Target, a carboxypeptidase regulatory-like domain-containing protein from Bacteroidota: MKRFILLLLVGLFLVSCQEEATEYFVKVKVTNEDGVPIQNAAVKMSAPVAGSTEWYNFTGPSGEVVFRSGFEAYYDLKAWKMVYEGCNYVRLVRGETIDVNVVIYPIGDPNGCVE

Starting binder, a 126-residue nanobody: EVQLVESGGGVVQPGGSLRLSCAASGFTISDNNMYWYRQAAGIERELIASIIKSGRTWYVKSVKGRFTISRDNSENTMYLQMNSLRAEDTGLYYCAKPKDEDPDEPSDDEEEFYYWGQGTLVTVSS

The two are predicted to dock like this:
Amino acid sequence: MKRFILLLLVGLFLVSCQEEATEYFVKVKVTNEDGVPIQNAAVKMSAPVAGSTEWYNFTGPSGEVVFRSGFEAYYDLKAWKMVYEGCNYVRLVRGETIDVNVVIYPIGDPNGCVE
Amino acid sequence: EVQLVESGGGVVQPGGSLRLSCAASGFTISDNNMYWYRQAAGIERELIASIIKSGRTWYVKSVKGRFTISRDNSENTMYLQMNSLRAEDTGLYYCAKPKDEDPDEPSDDEEEFYYWGQGTLVTVSS
Repeated sequence: MKRFILLLLVGLFLVSCQEEATEYFVKVKVTNEDGVPIQNAAVKMSAPVAGSTEWYNFTGPSGEVVFRSGFEAYYDLKAWKMVYEGCNYVRLVRGETIDVNVVIYPIGDPNGCVE
Repeated sequence: EVQLVESGGGVVQPGGSLRLSCAASGFTISDNNMYWYRQAAGIERELIASIIKSGRTWYVKSVKGRFTISRDNSENTMYLQMNSLRAEDTGLYYCAKPKDEDPDEPSDDEEEFYYWGQGTLVTVSS
């Protein structure tokens, strides 16, 4: 006599793999030395690894631009407009918008981008 | 009244040298960031060299090591020494002074940001 075992409770509802937000945000503000926001400045965000993804956009009227990455990492930032440039970096942290300022200086200023 | 007068352009063979001058009046050259631009036919002006108030210099890659920007504050004059000239250096050379003497905000319009000289022509041909 075969008894059918009722497999009623396959409790493998693997909805436990709900992904947390994997998006990392950085808000970049570009200013001059006096803290005045700079509209229409070009901004590049890049990883320090050759061949990695680069993000490129322009600041809006508030001197700000937002980047989004799927990876927690350190990123290099470069901003420029006309004969002004500046560099910084940011570490993106899970689930948070990180605010960072890039101050631009006349090309050749030691406070700008180091070569 | 701000005025910039370029001089020293001419015809030279490849590998030759020229020294450009930018005589300034109506302002003190050492109180300003100063710039050299060039314009080849059919191309927009290109920034090629700068000297900032502190005396630090910057050069675009295509001229670095061949061109030297300098200033003589007693003569209120900026110079561009151009060595090892190449055919691609042919063009109209301008000096430029920002309209404000202190560091200024960048502009959306490069021509409106500066006072310009009239330019001096450099022709490099064999």

The site includes the target's Lys81–Tyr84 stretch, a hydrophobic patch at Val36 and Ile38, and a loop from Ile107 to Pro110. The nanobody's CDR3 loop reaches the first two, and CDR2 meets the third. Numbering runs sequentially along each chain, and residues below belong to the binder unless marked as the target's. Every structure and outcome here is computed, and none comes from an assay.

## Candidate 1: positions 33 and 107

Q: Are Asn33→Met and Ser107→Glu together predicted to be beneficial, detrimental or neutral?

A: Strongly detrimental. Asn33 in CDR1 only grazes target Pro106, as Ser107 in CDR3 does target Lys81 and Met82. The longer replacements may crowd these spots, but the variant has no reliable pose to confirm that. The starting design remains the baseline.

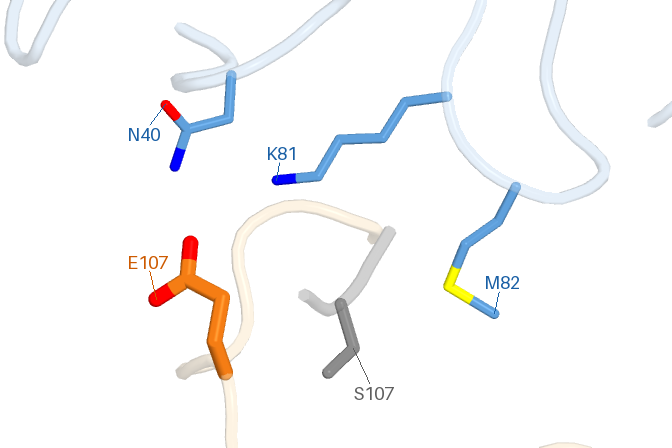
Ser107→Glu overlaid on the earlier pose, with the old side chain gray, the new one orange, and target Asn40, Lys81 and Met82 blue. Each close-up shows one of several predicted models, with close polar atoms joined by dashes; the text counts only contacts that most of the models share.

## Candidate 2: positions 106 and 110

Q: Say we introduce Pro106→Ser and Glu110→Arg. Gain, loss or no real change in predicted binding?

A: A large loss. Pro106 nestles among target Ile38, Lys81, Met82, Tyr84 and Ile104, while Glu110 rests on target Met82. The variant cannot be placed with confidence. Small, polar serine probably gives up that packing, though the charge reversal may also matter.

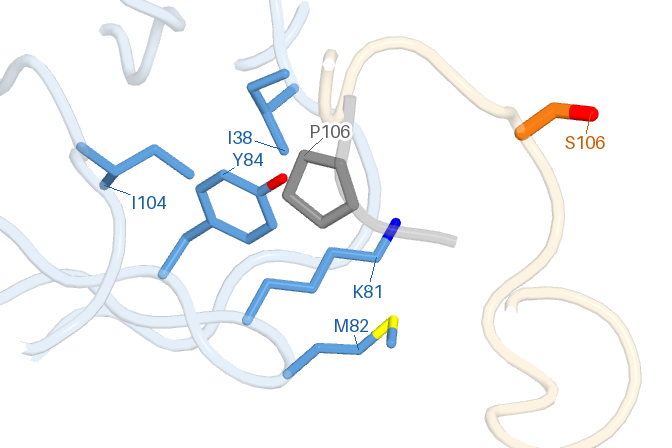
Pro106→Ser overlaid on the earlier pose, among target Ile38, Lys81, Met82, Tyr84 and Ile104.

## Candidate 3: positions 52 and 98

Q: Assume Ile52→Leu and Pro98→Leu are introduced. Is binding predicted to drop?

A: No, it's predicted to rise, and this becomes the baseline. Where Ile52 only skims the surface, Leu52 packs against target Pro106, Gly108 and Asp109. Pro98 has no stable partner, but Leu98 reaches target Val83 and Tyr84, plausibly burying more hydrophobic surface.

The pose shifts too. Ser50 gains a hydrogen bond to the backbone of target Ile107, and the Glu101 backbone gains one to target Tyr84, while binder Pro106 leaves target Ile38, Lys81 and Met82.

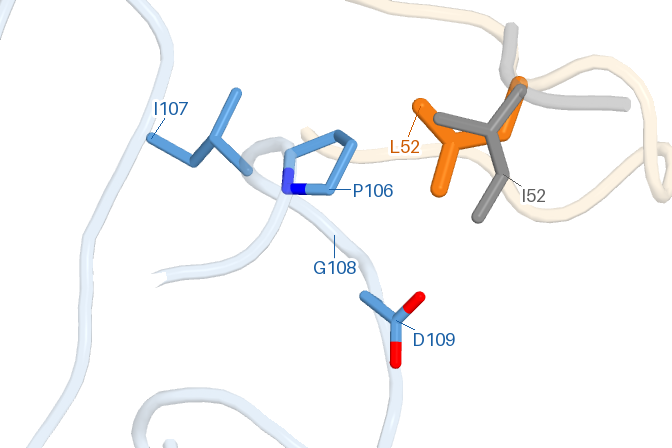
Ile52→Leu beside target Pro106, Ile107, Gly108 and Asp109.

## Candidate 4: positions 52 and 56

Q: Is predicted binding enhanced by Leu52→Phe with Arg56→Ser?

A: No, greatly diminished. In the baseline, Leu52 lies against the target's loop, and Arg56 hydrogen-bonds to the backbone of target Gly108 and leans on target Pro110. No dependable pose emerges for the variant. The phenyl ring may be too bulky, or serine too short.

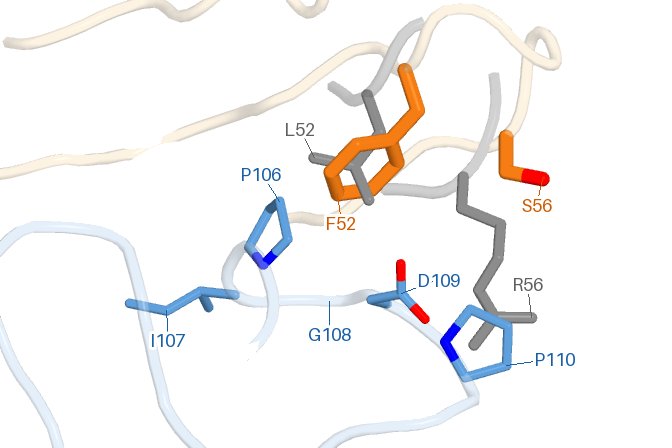
Leu52→Phe and Arg56→Ser along target Pro106 through Pro110.

## Candidate 5: positions 104 and 106

Q: With Asp104→Ala and Pro106→Leu, would the binder be expected to hold on more firmly?

A: Yes, more firmly, and both substitutions join the baseline. Ala104 keeps the contact with target Val36 without putting a charge beside it. Leu106 trades proline's contact with target Gln39 for packing against target Met82 and Tyr84. Its backbone, which unlike proline's has an amide hydrogen, also bonds to target Lys81, replacing bonds from Pro103 and Glu105. Pro103 now settles against target Asn32, Ile38 and Ile104.

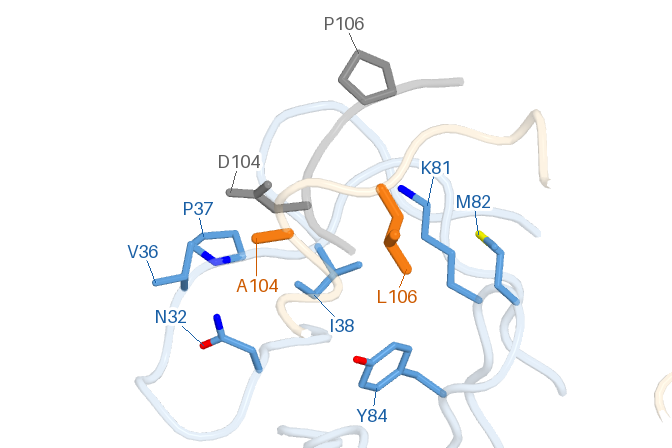
Asp104→Ala and Pro106→Leu near target Val36, Lys81, Met82 and Tyr84.

## Candidate 6: positions 50 and 106

Q: Which prediction fits Ser50→Arg with Leu106→Phe: beneficial, detrimental or neutral?

A: Strongly detrimental. Both positions keep their hydrogen bonds and add packing, Arg50 against target Ile107 and Phe106 against target Lys81. However, Leu98 loses target Tyr84. The extra bulk may strain the fit, although the contacts hardly explain so large a fall.

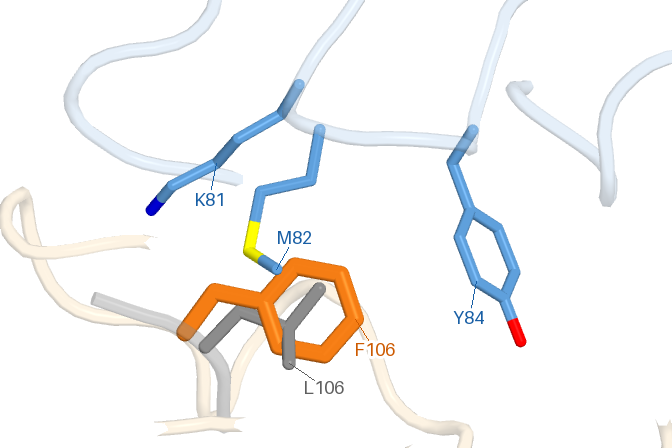
Leu106→Phe beside target Lys81, Met82 and Tyr84.

## Candidate 7: positions 56 and 104

Q: Say we build in Arg56→Ser and Ala104→Ile. Predicted gain, loss or no real change?

A: No real change, so the baseline stays. Ser56 gives up arginine's hold on target Gly108 and Pro110, while Ile104 touches target Val36 as alanine does. Contacts with target Asn32 disappear, and Pro103 regains its backbone bond to target Lys81. Serine's apparent tolerance here makes Phe52 the likelier problem in candidate 4.

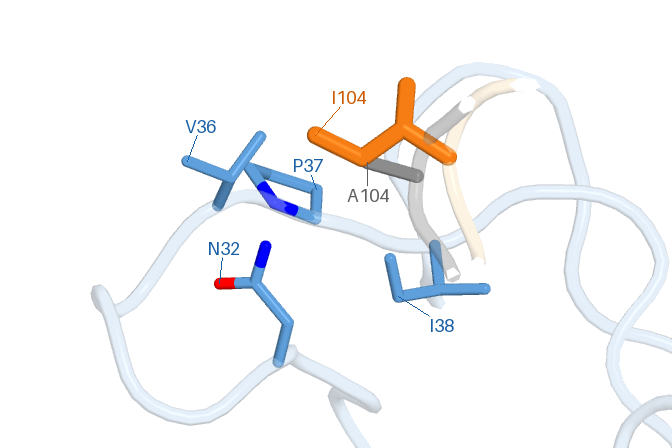
Ala104→Ile near target Asn32, Val36, Pro37 and Ile38.

## Candidate 8: positions 98 and 101

Q: Suppose Leu98→Ile and Glu101→Asp are made. Is binding predicted to drop?

A: Yes, it's predicted to drop. Ile98 still meets target Tyr84, and Asp101 keeps the backbone bond to that tyrosine, but glutamate's additional hydrogen bond is gone, perhaps because aspartate is shorter. A salt bridge gained between Asp108 and target Lys81 does not rescue the pair.

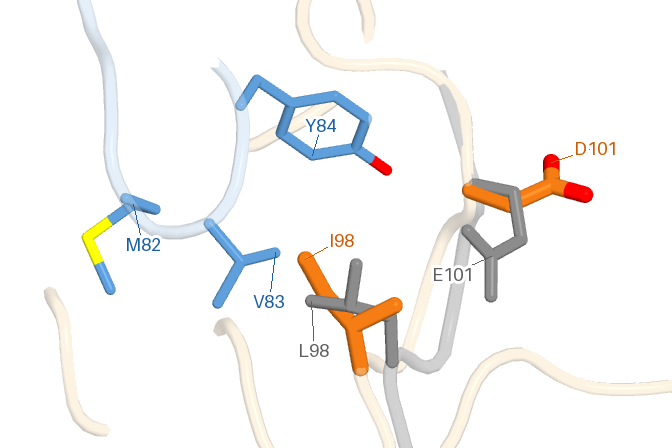
Leu98→Ile and Glu101→Asp beside target Met82, Val83 and Tyr84.

## Candidate 9: positions 58 and 98

Q: Do Trp58→Ile and Leu98→Asp enhance modelled binding?

A: No, they sharply diminish it. Trp58 covers target Ile107 and Gly108, and Leu98 sits against target Tyr84. The variant finds no convincing pose. Removing a broad ring and putting a charge in a hydrophobic contact could each be costly.

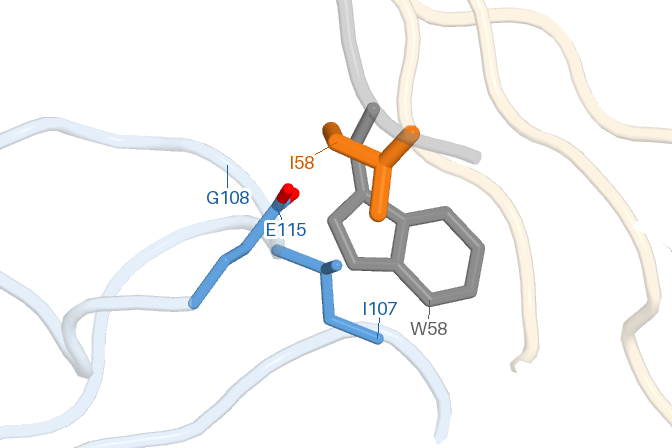
Trp58→Ile with target Ile107, Gly108 and Glu115.

## Candidate 10: positions 33 and 113

Q: Would Asn33→Leu and Phe113→Glu give a firmer predicted grip?

A: Yes, firmer, making this the new baseline. Leu33 packs against target Pro106, a nonpolar ring that asparagine merely brushes. Glu113 lies against target Met82, whereas Phe113 has no lasting contact in the previous baseline. Either substitution could drive the gain, which comes despite Leu52 losing target Pro106 and Gly108, and Glu101 losing its side-chain bond to target Tyr84.

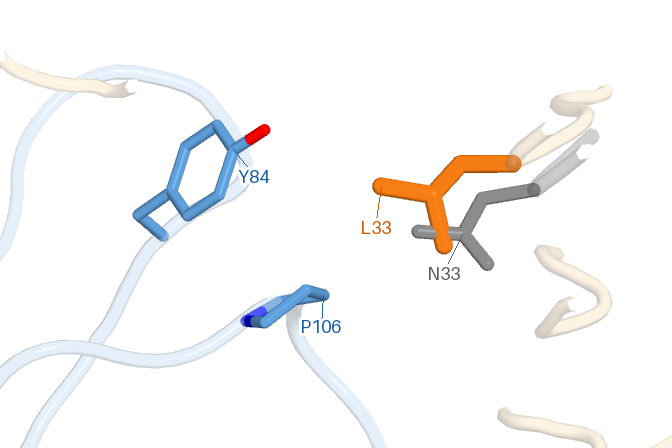
Asn33→Leu near target Tyr84 and Pro106.

## Candidate 11: positions 98 and 103

Q: Choose a predicted effect for Leu98→Ile with Pro103→Ile: beneficial, detrimental or neutral?

A: Strongly detrimental. Residue 98 moves from target Tyr84 to target Met82, and Leu106 also loses the tyrosine. Ile103 keeps proline's hydrophobic partners but loses target Asn32, as does Asp102. Proline's rigidity may help shape this loop, though Ile98 has now appeared in two weaker candidates.

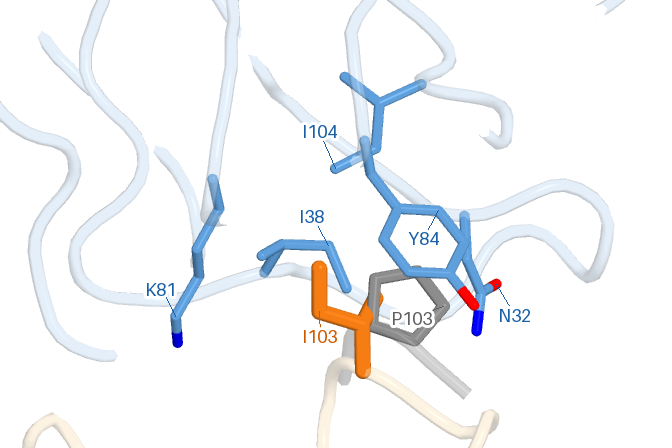
Pro103→Ile among target Asn32, Ile38, Lys81, Tyr84 and Ile104.

## Candidate 12: positions 102 and 106

Q: Say we make Asp102→Thr and Leu106→Trp. Gain, loss or no real change in computed binding?

A: A loss. Thr102 lacks aspartate's hydrogen bond to target Asn32. Trp106 packs against target Lys81, Met82 and Tyr84 but drops leucine's backbone bond. Leu98, Pro103 and Ala104 also shed contacts, suggesting that the loop is displaced.

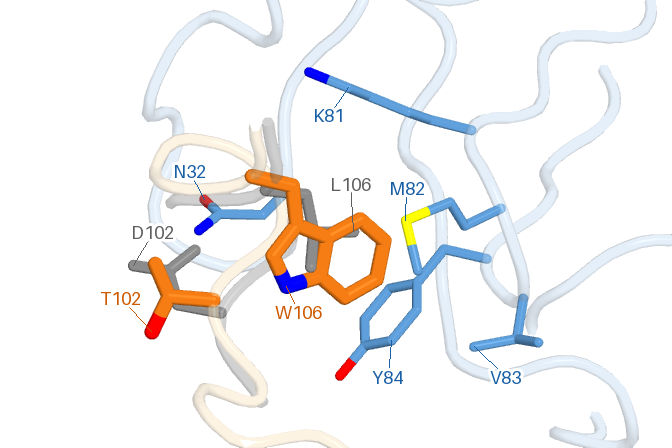
Asp102→Thr and Leu106→Trp with target Asn32 and Lys81 through Tyr84.

## Candidate 13: positions 113 and 114

Q: Assume Glu113→Arg and Tyr114→Pro go in. Is binding predicted to drop?

A: Yes, steeply. Both original residues rest on target Met82, and neither replacement keeps a steady contact. Glu110 lets go as well, so uncovering this methionine is a plausible cause.

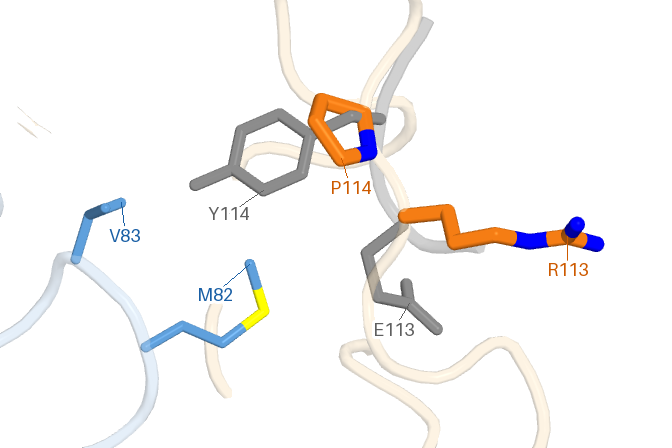
Glu113→Arg and Tyr114→Pro near target Met82 and Val83.

## Candidate 14: positions 104 and 114

Q: Is computed binding enhanced by Ala104→Pro with Tyr114→Leu?

A: No, greatly diminished. Pro104 only brushes alanine's partner, target Val36, and Leu114 loses tyrosine's contact with target Met82. Asp102 and Pro103 also part from target Asn32. Proline may distort the loop here, and leucine may lack the aromatic ring's reach.

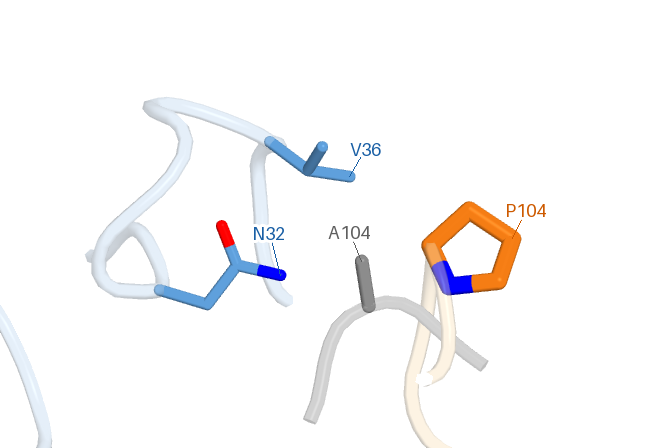
Ala104→Pro near target Asn32 and Val36, with the old binder overlaid on the new pose.

## Candidate 15: positions 33 and 113

Q: With Leu33→His and Glu113→Phe, would the modelled binder hold on more firmly?

A: No, less firmly. His33 still meets target Pro106, and Phe113 still meets target Met82, so the contacts don't explain the decline. Polar histidine may suit the proline ring less well than leucine does.

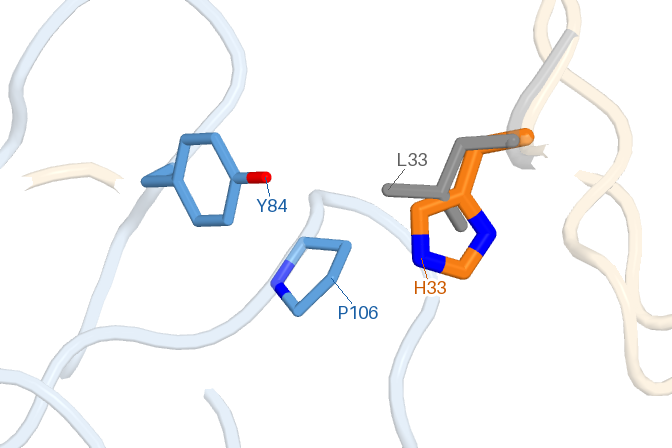
Leu33→His beside target Tyr84 and Pro106.

## What this target wants

Candidate 10 is the best design overall: EVQLVESGGGVVQPGGSLRLSCAASGFTISDNLMYWYRQAAGIERELIASILKSGRTWYVKSVKGRFTISRDNSENTMYLQMNSLRAEDTGLYYCAKLKDEDPAELSDDEEEEYYWGQGTLVTVSS

It carries Asn33→Leu, Ile52→Leu, Pro98→Leu, Asp104→Ala, Pro106→Leu and Phe113→Glu. Its predicted binding is far better than the starting design's, and its interface is modelled with confidence.

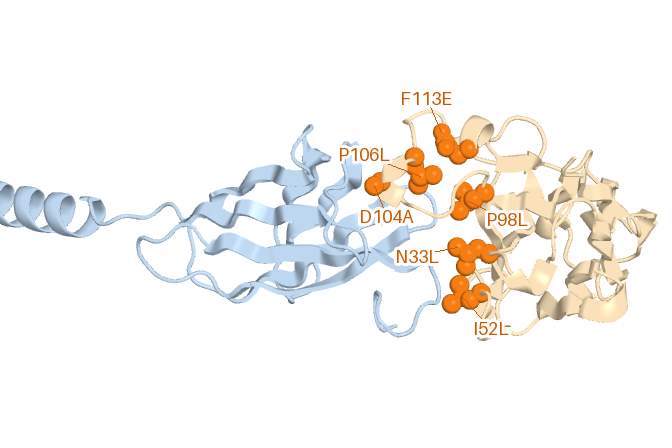
The final complex, with the target pale blue, the binder pale orange and the substituted side chains as orange spheres.

Because substitutions come in pairs, individual preferences are inferences. The predictions favor medium-sized hydrophobic side chains: Leu33 against target Pro106, Leu52 beside target Asp109, and Leu98 and Leu106 around target Tyr84. They also favor rigid Pro103 by target Ile38, alanine or possibly isoleucine at 104, and aromatic rings at Trp58 and Tyr114, the latter joining Glu110 and Glu113 over target Met82. Tyr35 and Leu47 cover target Val83, while hydrogen bonds from Ser50, Asp102, Asp108 and the backbones of 101 and 106 accompany this packing.

The predictions disfavor candidates with bulky residues at 50, 52 or 106, isoleucine or aspartate at 98, proline at 104, or substitutions that uncover target Met82.